# Refining an antibody Fv against a TetR family regulator

The Fv covers a patch made of two helices and a proline-rich loop on a TetR family transcriptional regulator from Actinomycetota. Much of this surface is nonpolar, interrupted by glutamates and exposed backbone.

Target sequence: MLLAHALALAEARSAVAALADAANTEAASIEYERVLLQLDWLHHGIAPGITPPPQEARDVLFGIAETAIVTLGGFGVDPLELELVQDMLLAARESDRS

Starting Fv: VH: QVQLQESGPGLVKPSETLSLTCTVSGFSLNDQFDHWVRQAPGKGLEWLGVIDDGLIIVYNTPFTSRLTISVDTSKNQFSLKLSSVTAADTAVYYCAREDPGSPEHWGQGTLVTVSS VL: EIVLTQSPDFQSVTPKEKVTITCRASQSSRFFFHWYQQKPDQSPKLLIKHVPFVLSGIPSRFSGSGSGTDFTLTINSLEAEDAATYYCQQTTDDNVTFGQGTKLEIK

Co-folded model of the target and the binder:
Amino acid sequence: MLLAHALALAEARSAVAALADAANTEAASIEYERVLLQLDWLHHGIAPGITPPPQEARDVLFGIAETAIVTLGGFGVDPLELELVQDMLLAARESDRS
Amino acid sequence: QVQLQESGPGLVKPSETLSLTCTVSGFSLNDQFDHWVRQAPGKGLEWLGVIDDGLIIVYNTPFTSRLTISVDTSKNQFSLKLSSVTAADTAVYYCAREDPGSPEHWGQGTLVTVSS
Amino acid sequence: EIVLTQSPDFQSVTPKEKVTITCRASQSSRFFFHWYQQKPDQSPKLLIKHVPFVLSGIPSRFSGSGSGTDFTLTINSLEAEDAATYYCQQTTDDNVTFGQGTKLEIK
């Protein structure tokens, strides 16, 4: 795995984990956890560990997660599979609103 | 929360090996990306390499023949060895731990002088 | 290999003025781009992660923008404490590259 790929995946996983921890409801938290599972599935379970969540606002964490996920497209991840992950992330954010 | 401290000799003779250790304290829930970066006096930042618990080891291209980075997870330490040093290797050496996404935790730096 | 070229190398600035620092990559990249601040005799400090995301605890006068090969750091109303050297940084496939730095001084 290339350095930039490992860093993008680690950051996506860390930001999504932080969103799951910060979610207003358990239902929203579970939706974010499904994004993590999809990221791991796309990488065949080969992934860096998850760091402690950064102390950032949820809008910042979402932006970081979205940017890191888009970056994965540069490392041979199928664009359609990445679109699914992005849609799942958006759906999780919508369930976490209010 | 996480603190890094560089240690090692401040003076190294030309042609010898520069050896530094970074001791990490505080808790981290996962494997980390650990970097070495140096800064020659009055100059900019120069990345040397990164290690992730032996899974990924990447060296900056000019240093691939002289640089070794290693980790000892039992001691929460990672190390730098730079062989065949010259005066051009005189710099402040920083260790930095990346909580994935960015090098956020930096040591205070240690000056290493290469002189006869 | 990607080279990051910052502009200017040095700038003397009056407090409260707007400052813009640019960083140009030698090739287009879709990888991470960050900004660091380094005060004299201190370690670098991360300001902006994955342009444009400014970290918590960083004053709101700092902002980042850009894409492709051209990135900027903006300080909207310079404070005396902002006198420092600023570095851009990018991760490529198998390398981490810093710009050469931009030194800001107070006039």

The structures here are computed, and every gain, loss or tie is an estimate rather than a measurement. Binder residues carry a VH or VL label, and unlabelled residues belong to the target. Numbering runs sequentially along each chain, not by an antibody scheme. Each variant is compared with the working design, the best so far.

## Variant 1

VH G101->R + VL R30->H comes out behind in the prediction. VH G101, in CDR-H3, only grazes E11, while VL R30, in CDR-L1, hydrogen-bonds to the G74 backbone. The new arginine may be hard to accommodate and histidine has less reach, but the variant has no reliable pose to confirm either idea.

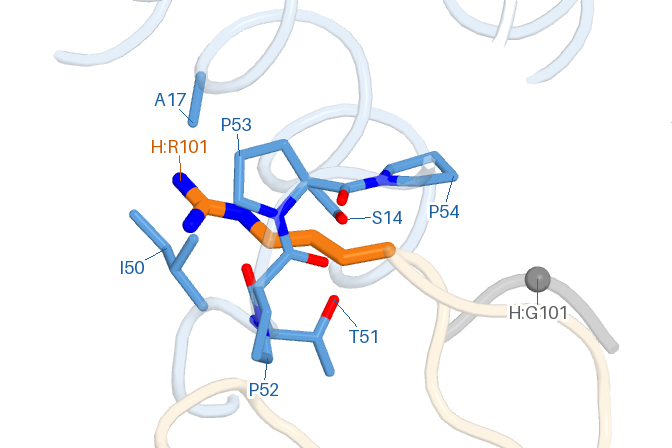
VH G101->R overlaid on the earlier pose near S14 and I50 to P54, with the old side chain gray, the new orange and the target blue. Only one of the repeated predictions is pictured each time, with dashes for its possible hydrogen bonds; the text counts only contacts that most of the models share.

## Variant 2

VH P100->Y + VL L55->Y gives a large predicted loss. VH P100 rests on A10, and VL L55, in CDR-L2, brushes E56. Replacing a compact, rigid proline with tyrosine could disturb CDR-H3, although the new complex is too uncertain to show it.

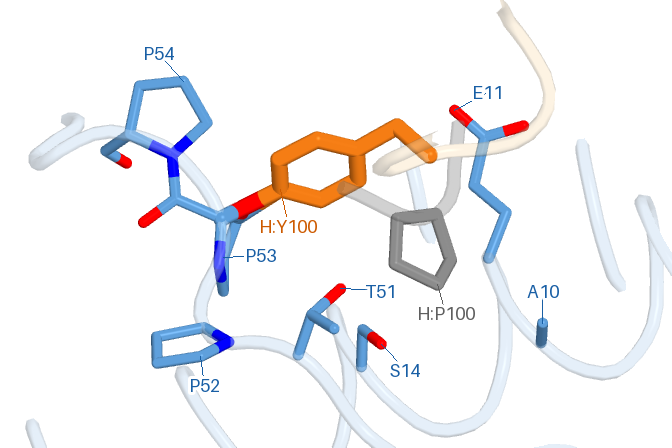
VH P100->Y with A10, E11, S14 and T51 to P54.

## Variant 3

VL S56->R + VL D93->Y scores far below the starting design. VL S56 hydrogen-bonds to Q55 and E56, and VL D93, in CDR-L3, pairs its backbone with those of L3 and A4. Bulkier side chains might crowd either site, but without a dependable pose the cause stays open.

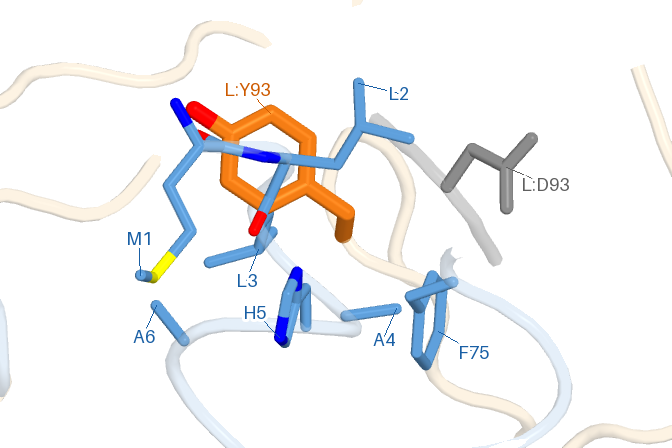
VL D93->Y overlaid on the earlier pose, beside M1 to A6 and F75.

## Variant 4

With VH N30->L + VL F32->K, predicted affinity decreases. VH N30, in CDR-H1, hydrogen-bonds to the I50 and T51 backbone, which a leucine side chain cannot do. Lysine brings a charge to where VL F32 lies against nonpolar L7 and A8. Either could hurt, though the variant cannot be placed with confidence.

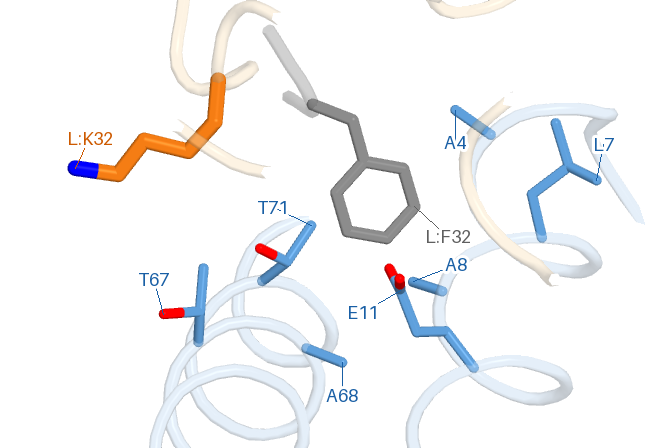
VL F32->K among A4, L7, A8, E11 and T71.

## Variant 5

VH G101->P + VL L55->Y comes out ahead in the prediction and becomes the working design. Where glycine only skimmed E11, VH P101 nestles against S14, A15, L61 and I64, spanning both helices. VL Y55 remains marginal to E56. Elsewhere, VH I56 meets L3, and VH E98 approaches the similarly charged E11. Proline's nonpolar ring and stiffness are a plausible explanation, although neither edit is tested alone.

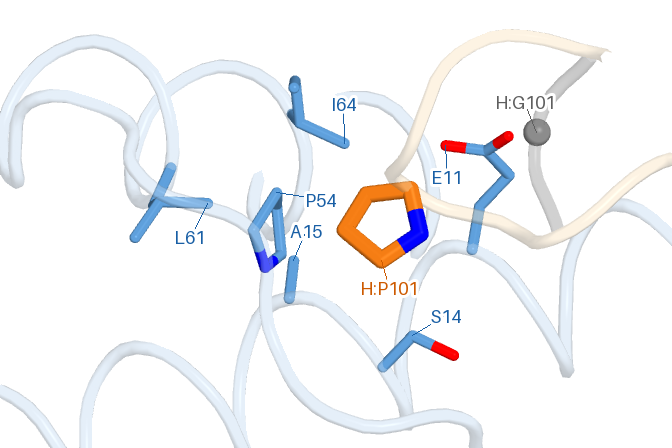
VH G101->P near S14, A15, L61 and I64, with the old binder overlaid on the new pose.

## Variant 6

The modelled interface deteriorates sharply with VH Q32->N + VL D94->N. VH Q32 hardly reaches T51, whereas VL D94 hydrogen-bonds to the L3 backbone. An amide is a weaker acceptor than a carboxylate, which may matter near the start of a helix, but there is no trustworthy pose to check.

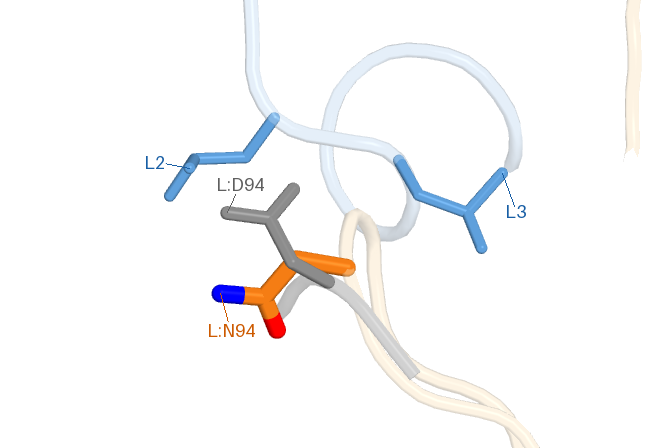
VL D94->N overlaid on the earlier pose, next to L2 and L3.

## Variant 7

VH D52->N + VH S102->N brings a predicted gain, and both edits are kept. VH S102 merely brushed P54, but the longer asparagine hydrogen-bonds to the P52 backbone and lies against P53 and P54. An amide donor should suit a proline-rich loop with available carbonyls. The CDR-H2 edit removes a charge while still only grazing P48, and may also contribute. VH L29 regains contact with P52.

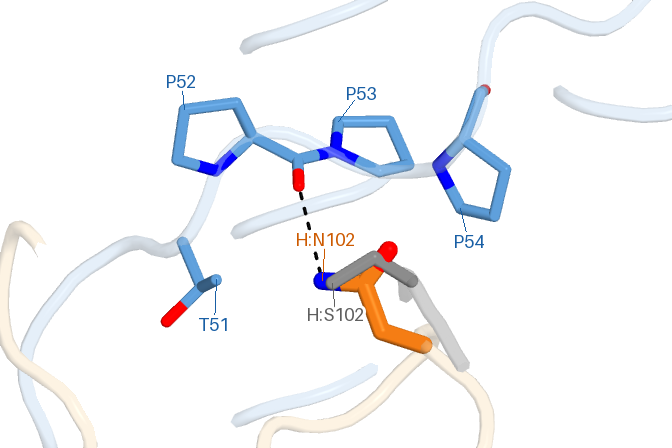
VH S102->N alongside T51, P52, P53 and P54.

## Variant 8

VH L29->S + VL T92->L scores above the working design and replaces it. Both positions actually lose contact: VH S29 only skims I50 and P52, and VL L92 gives up a faint touch on L3 and A4. However, VH F27 now settles on P52 and P53, and VH D99 on P52. Removing the leucine from P52 may make room for them.

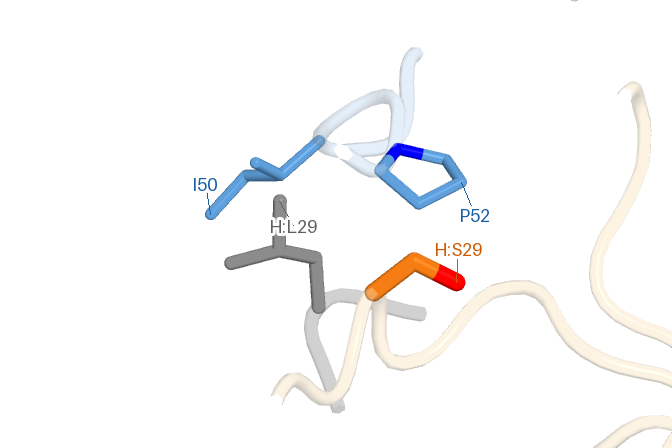
VH L29->S beside I50 and P52.

## Variant 9

VH D31->V + VL Y55->Q falls far behind in the prediction. Valine turns a glancing contact with G49 into packing against G49 and T51, but glutamine loses tyrosine's hold on E56. VH F27 also leaves P53, VH D99 leaves P52 and VH P101 leaves A15. These scattered losses appear to outweigh the local gain.

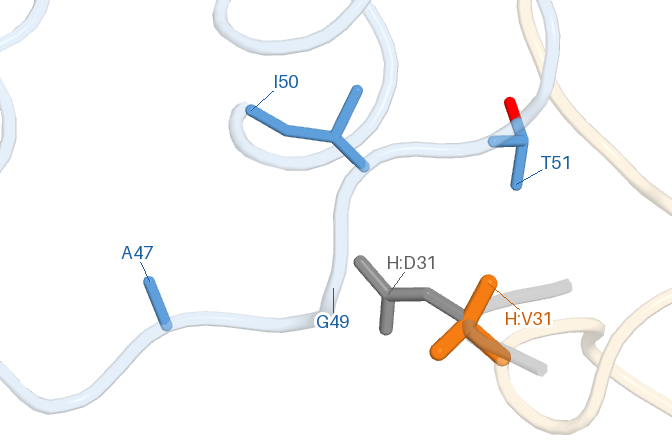
VH D31->V near A47, G49, I50 and T51.

## Variant 10

VH S28->T + VL F32->N leaves the prediction about level, so neither edit is kept. VH position 28 has no stable contact either way. Asparagine surrenders the aromatic ring's packing on A4, L7, A8 and T71, just brushing the last. New contacts may compensate: VH S29 meets T51, and VH N30 pairs backbones with I50.

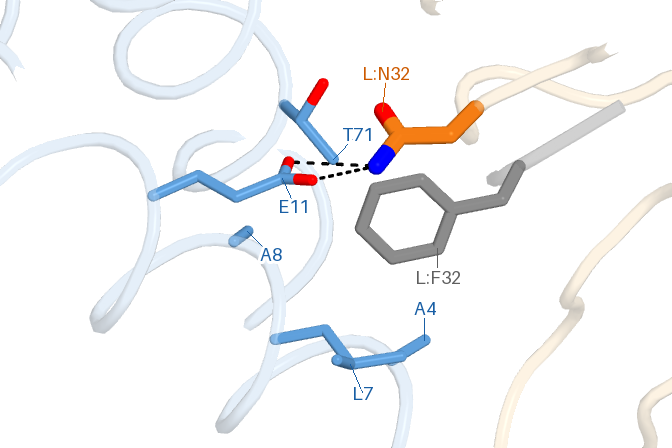
VL F32->N with A4, L7, A8, E11 and T71.

## Variant 11

VL R30->I + VL V54->L produces a predicted loss. Isoleucine drops arginine's now faint contact with G74, and VL position 54 stays out of steady contact. The pose shifts, with VH F33 and VH L55 reaching P48 while VH F27 leaves P53 and VH W47 leaves L3. Contacts at the edited sites do little to explain this.

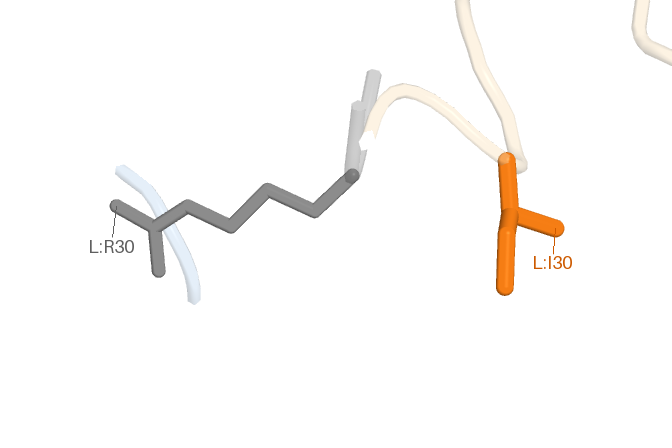
VL R30->I, with the old binder overlaid on the new pose and no target residue near enough to draw.

## Variant 12

Predicted affinity is essentially unchanged by VH I56->L + VL D93->S, and the working design stays. Leucine covers L3 as isoleucine did, a like-for-like hydrophobic swap. Serine loses aspartate's packing on L2 and the backbone bonds to L3 and A4, suggesting that these are dispensable here.

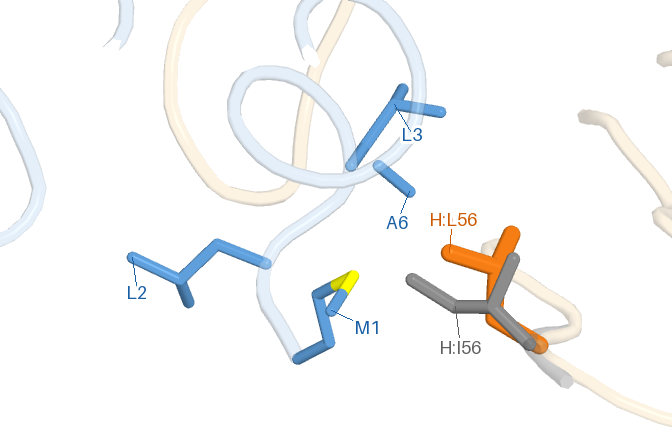
VH I56->L next to M1, L2, L3 and A6.

## Variant 13

VH E98->D + VL H50->T scores below the working design. The shorter acid in CDR-H3 still sits near negatively charged E11. Threonine keeps histidine's contact with T67 but loses its packing and hydrogen bond with E11. The likely problem is that E11 loses a partner while the repulsion persists.

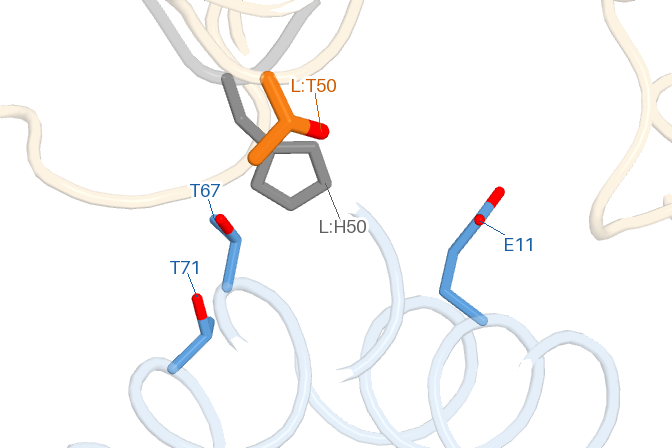
VL H50->T with E11, T67 and T71.

## Variant 14

With VH N30->S + VL F32->N + VL P52->S, the modelled interface improves, and all three edits carry forward. VH N30 has no lasting contact by this stage, whereas serine bonds to the I50 backbone through both its hydroxyl and its own backbone. VL N32 again sheds the ring's packing, and VL position 52 stays clear of the target.

Elsewhere, VH S29 gains T51, VH E98 gains L7 and VH P101 gains P54, while some packing on L3 and a bond to S14 disappear. Since VL F32->N was part of a tie in variant 10, VH S30 is an attractive explanation, but it is not isolated.

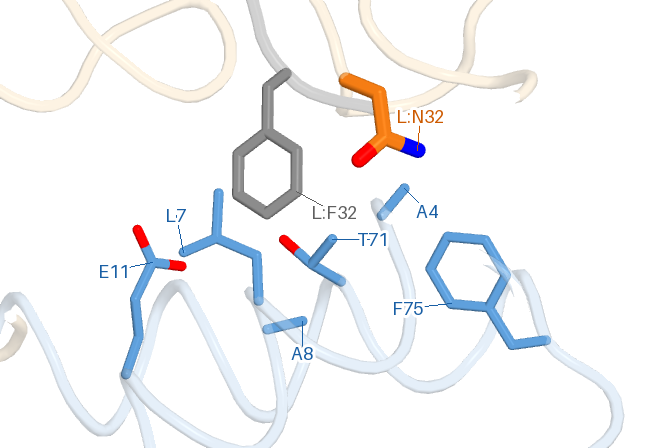
VL F32->N among A4, L7, A8, T71 and F75.

## Variant 15

Predicted affinity decreases with VH S29->I + VH P100->Q. Isoleucine trades serine's contact with T51 for I50 and P52. Glutamine keeps proline's packing on A10 and E11 and adds a bond to the E11 backbone. However, VH S30 loses its bonds to I50 and VH E98 leaves L7. Those losses, or a more flexible CDR-H3, may outweigh the additions.

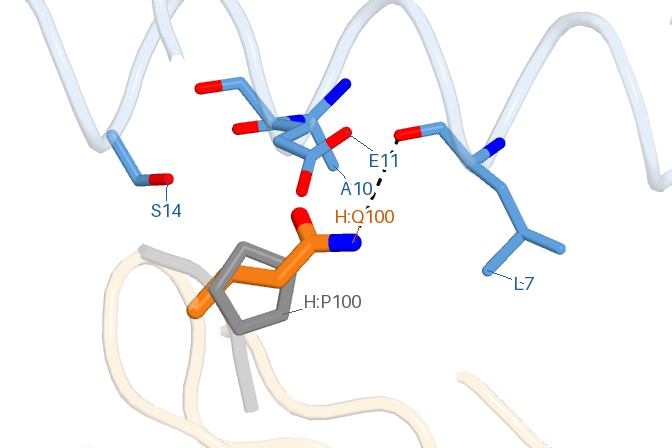
VH P100->Q beside L7, A10, E11 and S14.

## Variant 16

VH P100->Y + VH N102->Y scores far below the working design. VH Y100 adds L7 to proline's contacts, and VH Y102 bonds to the backbone of P52 and P53 in place of P53 and Q55. VH D31 even forms a salt bridge with R13. Yet VH F27 and VH S30 both let go of I50, so the bulkier CDR-H3 may displace CDR-H1.

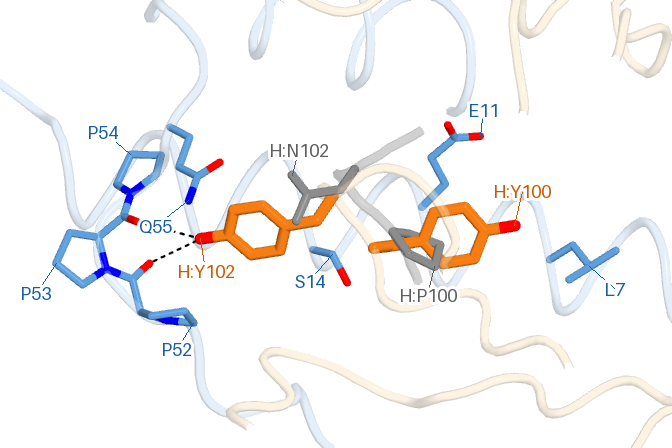
VH P100->Y + VH N102->Y with L7, E11, S14 and P52 to Q55.

## Variant 17

VL N32->M + VL D94->L ends in a large predicted loss. Methionine firms up asparagine's light contacts with A4 and T71, but leucine loses the hydrogen bond to the L3 backbone, and VH P101 leaves P54. Together with variant 6, this points to VL D94 as important, though both tests include a second edit.

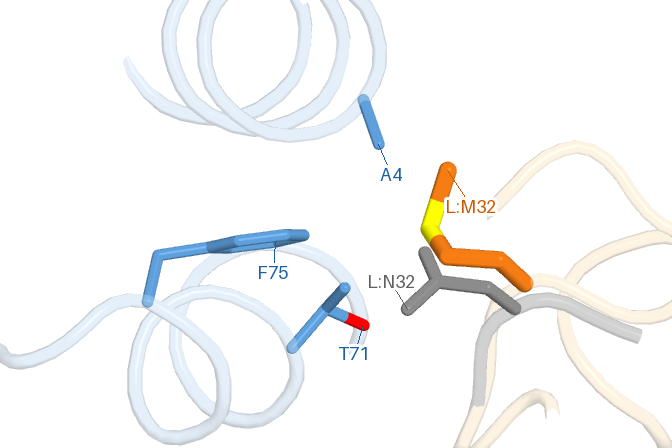
VL N32->M near A4, T71 and F75.

## The final design and what the target wants

Variant 14 is the overall best and scores far above the start in the prediction. It combines the edits of variants 5, 7, 8 and 14.

Final Fv: VH: QVQLQESGPGLVKPSETLSLTCTVSGFSSSDQFDHWVRQAPGKGLEWLGVINDGLIIVYNTPFTSRLTISVDTSKNQFSLKLSSVTAADTAVYYCAREDPPNPEHWGQGTLVTVSS VL: EIVLTQSPDFQSVTPKEKVTITCRASQSSRFNFHWYQQKPDQSPKLLIKHVSFVYSGIPSRFSGSGSGTDFTLTINSLEAEDAATYYCQQTLDDNVTFGQGTKLEIK

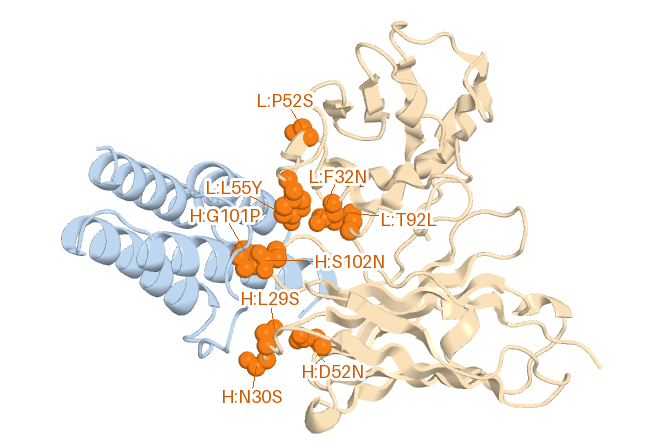
The final complex, with the target pale blue, the binder pale orange and side chains that differ from the start as orange spheres.

On the helices, the predictions favor compact, rigid nonpolar residues at VH P100 and VH P101. Further hydrophobic cover comes from VH F33 and VH V50 around L3, and VL F53 on G63 and I64. Along the loop from I50 to Q55, they favor small polar side chains that bond to backbone, as VH S30 and VH N102 do, with a small VH S29 beside the aromatic VH F27.

The favored designs also keep partners for the glutamates: positive VL K49 and hydrogen-bonding VL H50 for E11, and aromatic VL Y55 and the VL S56 hydroxyl for E56. They retain aspartate at VL position 94 for the L3 backbone.

The predictions argue against bulky replacements at VH positions 100 to 102, against stripping those polar partners, and against adding local packing at the expense of neighboring loops' contacts.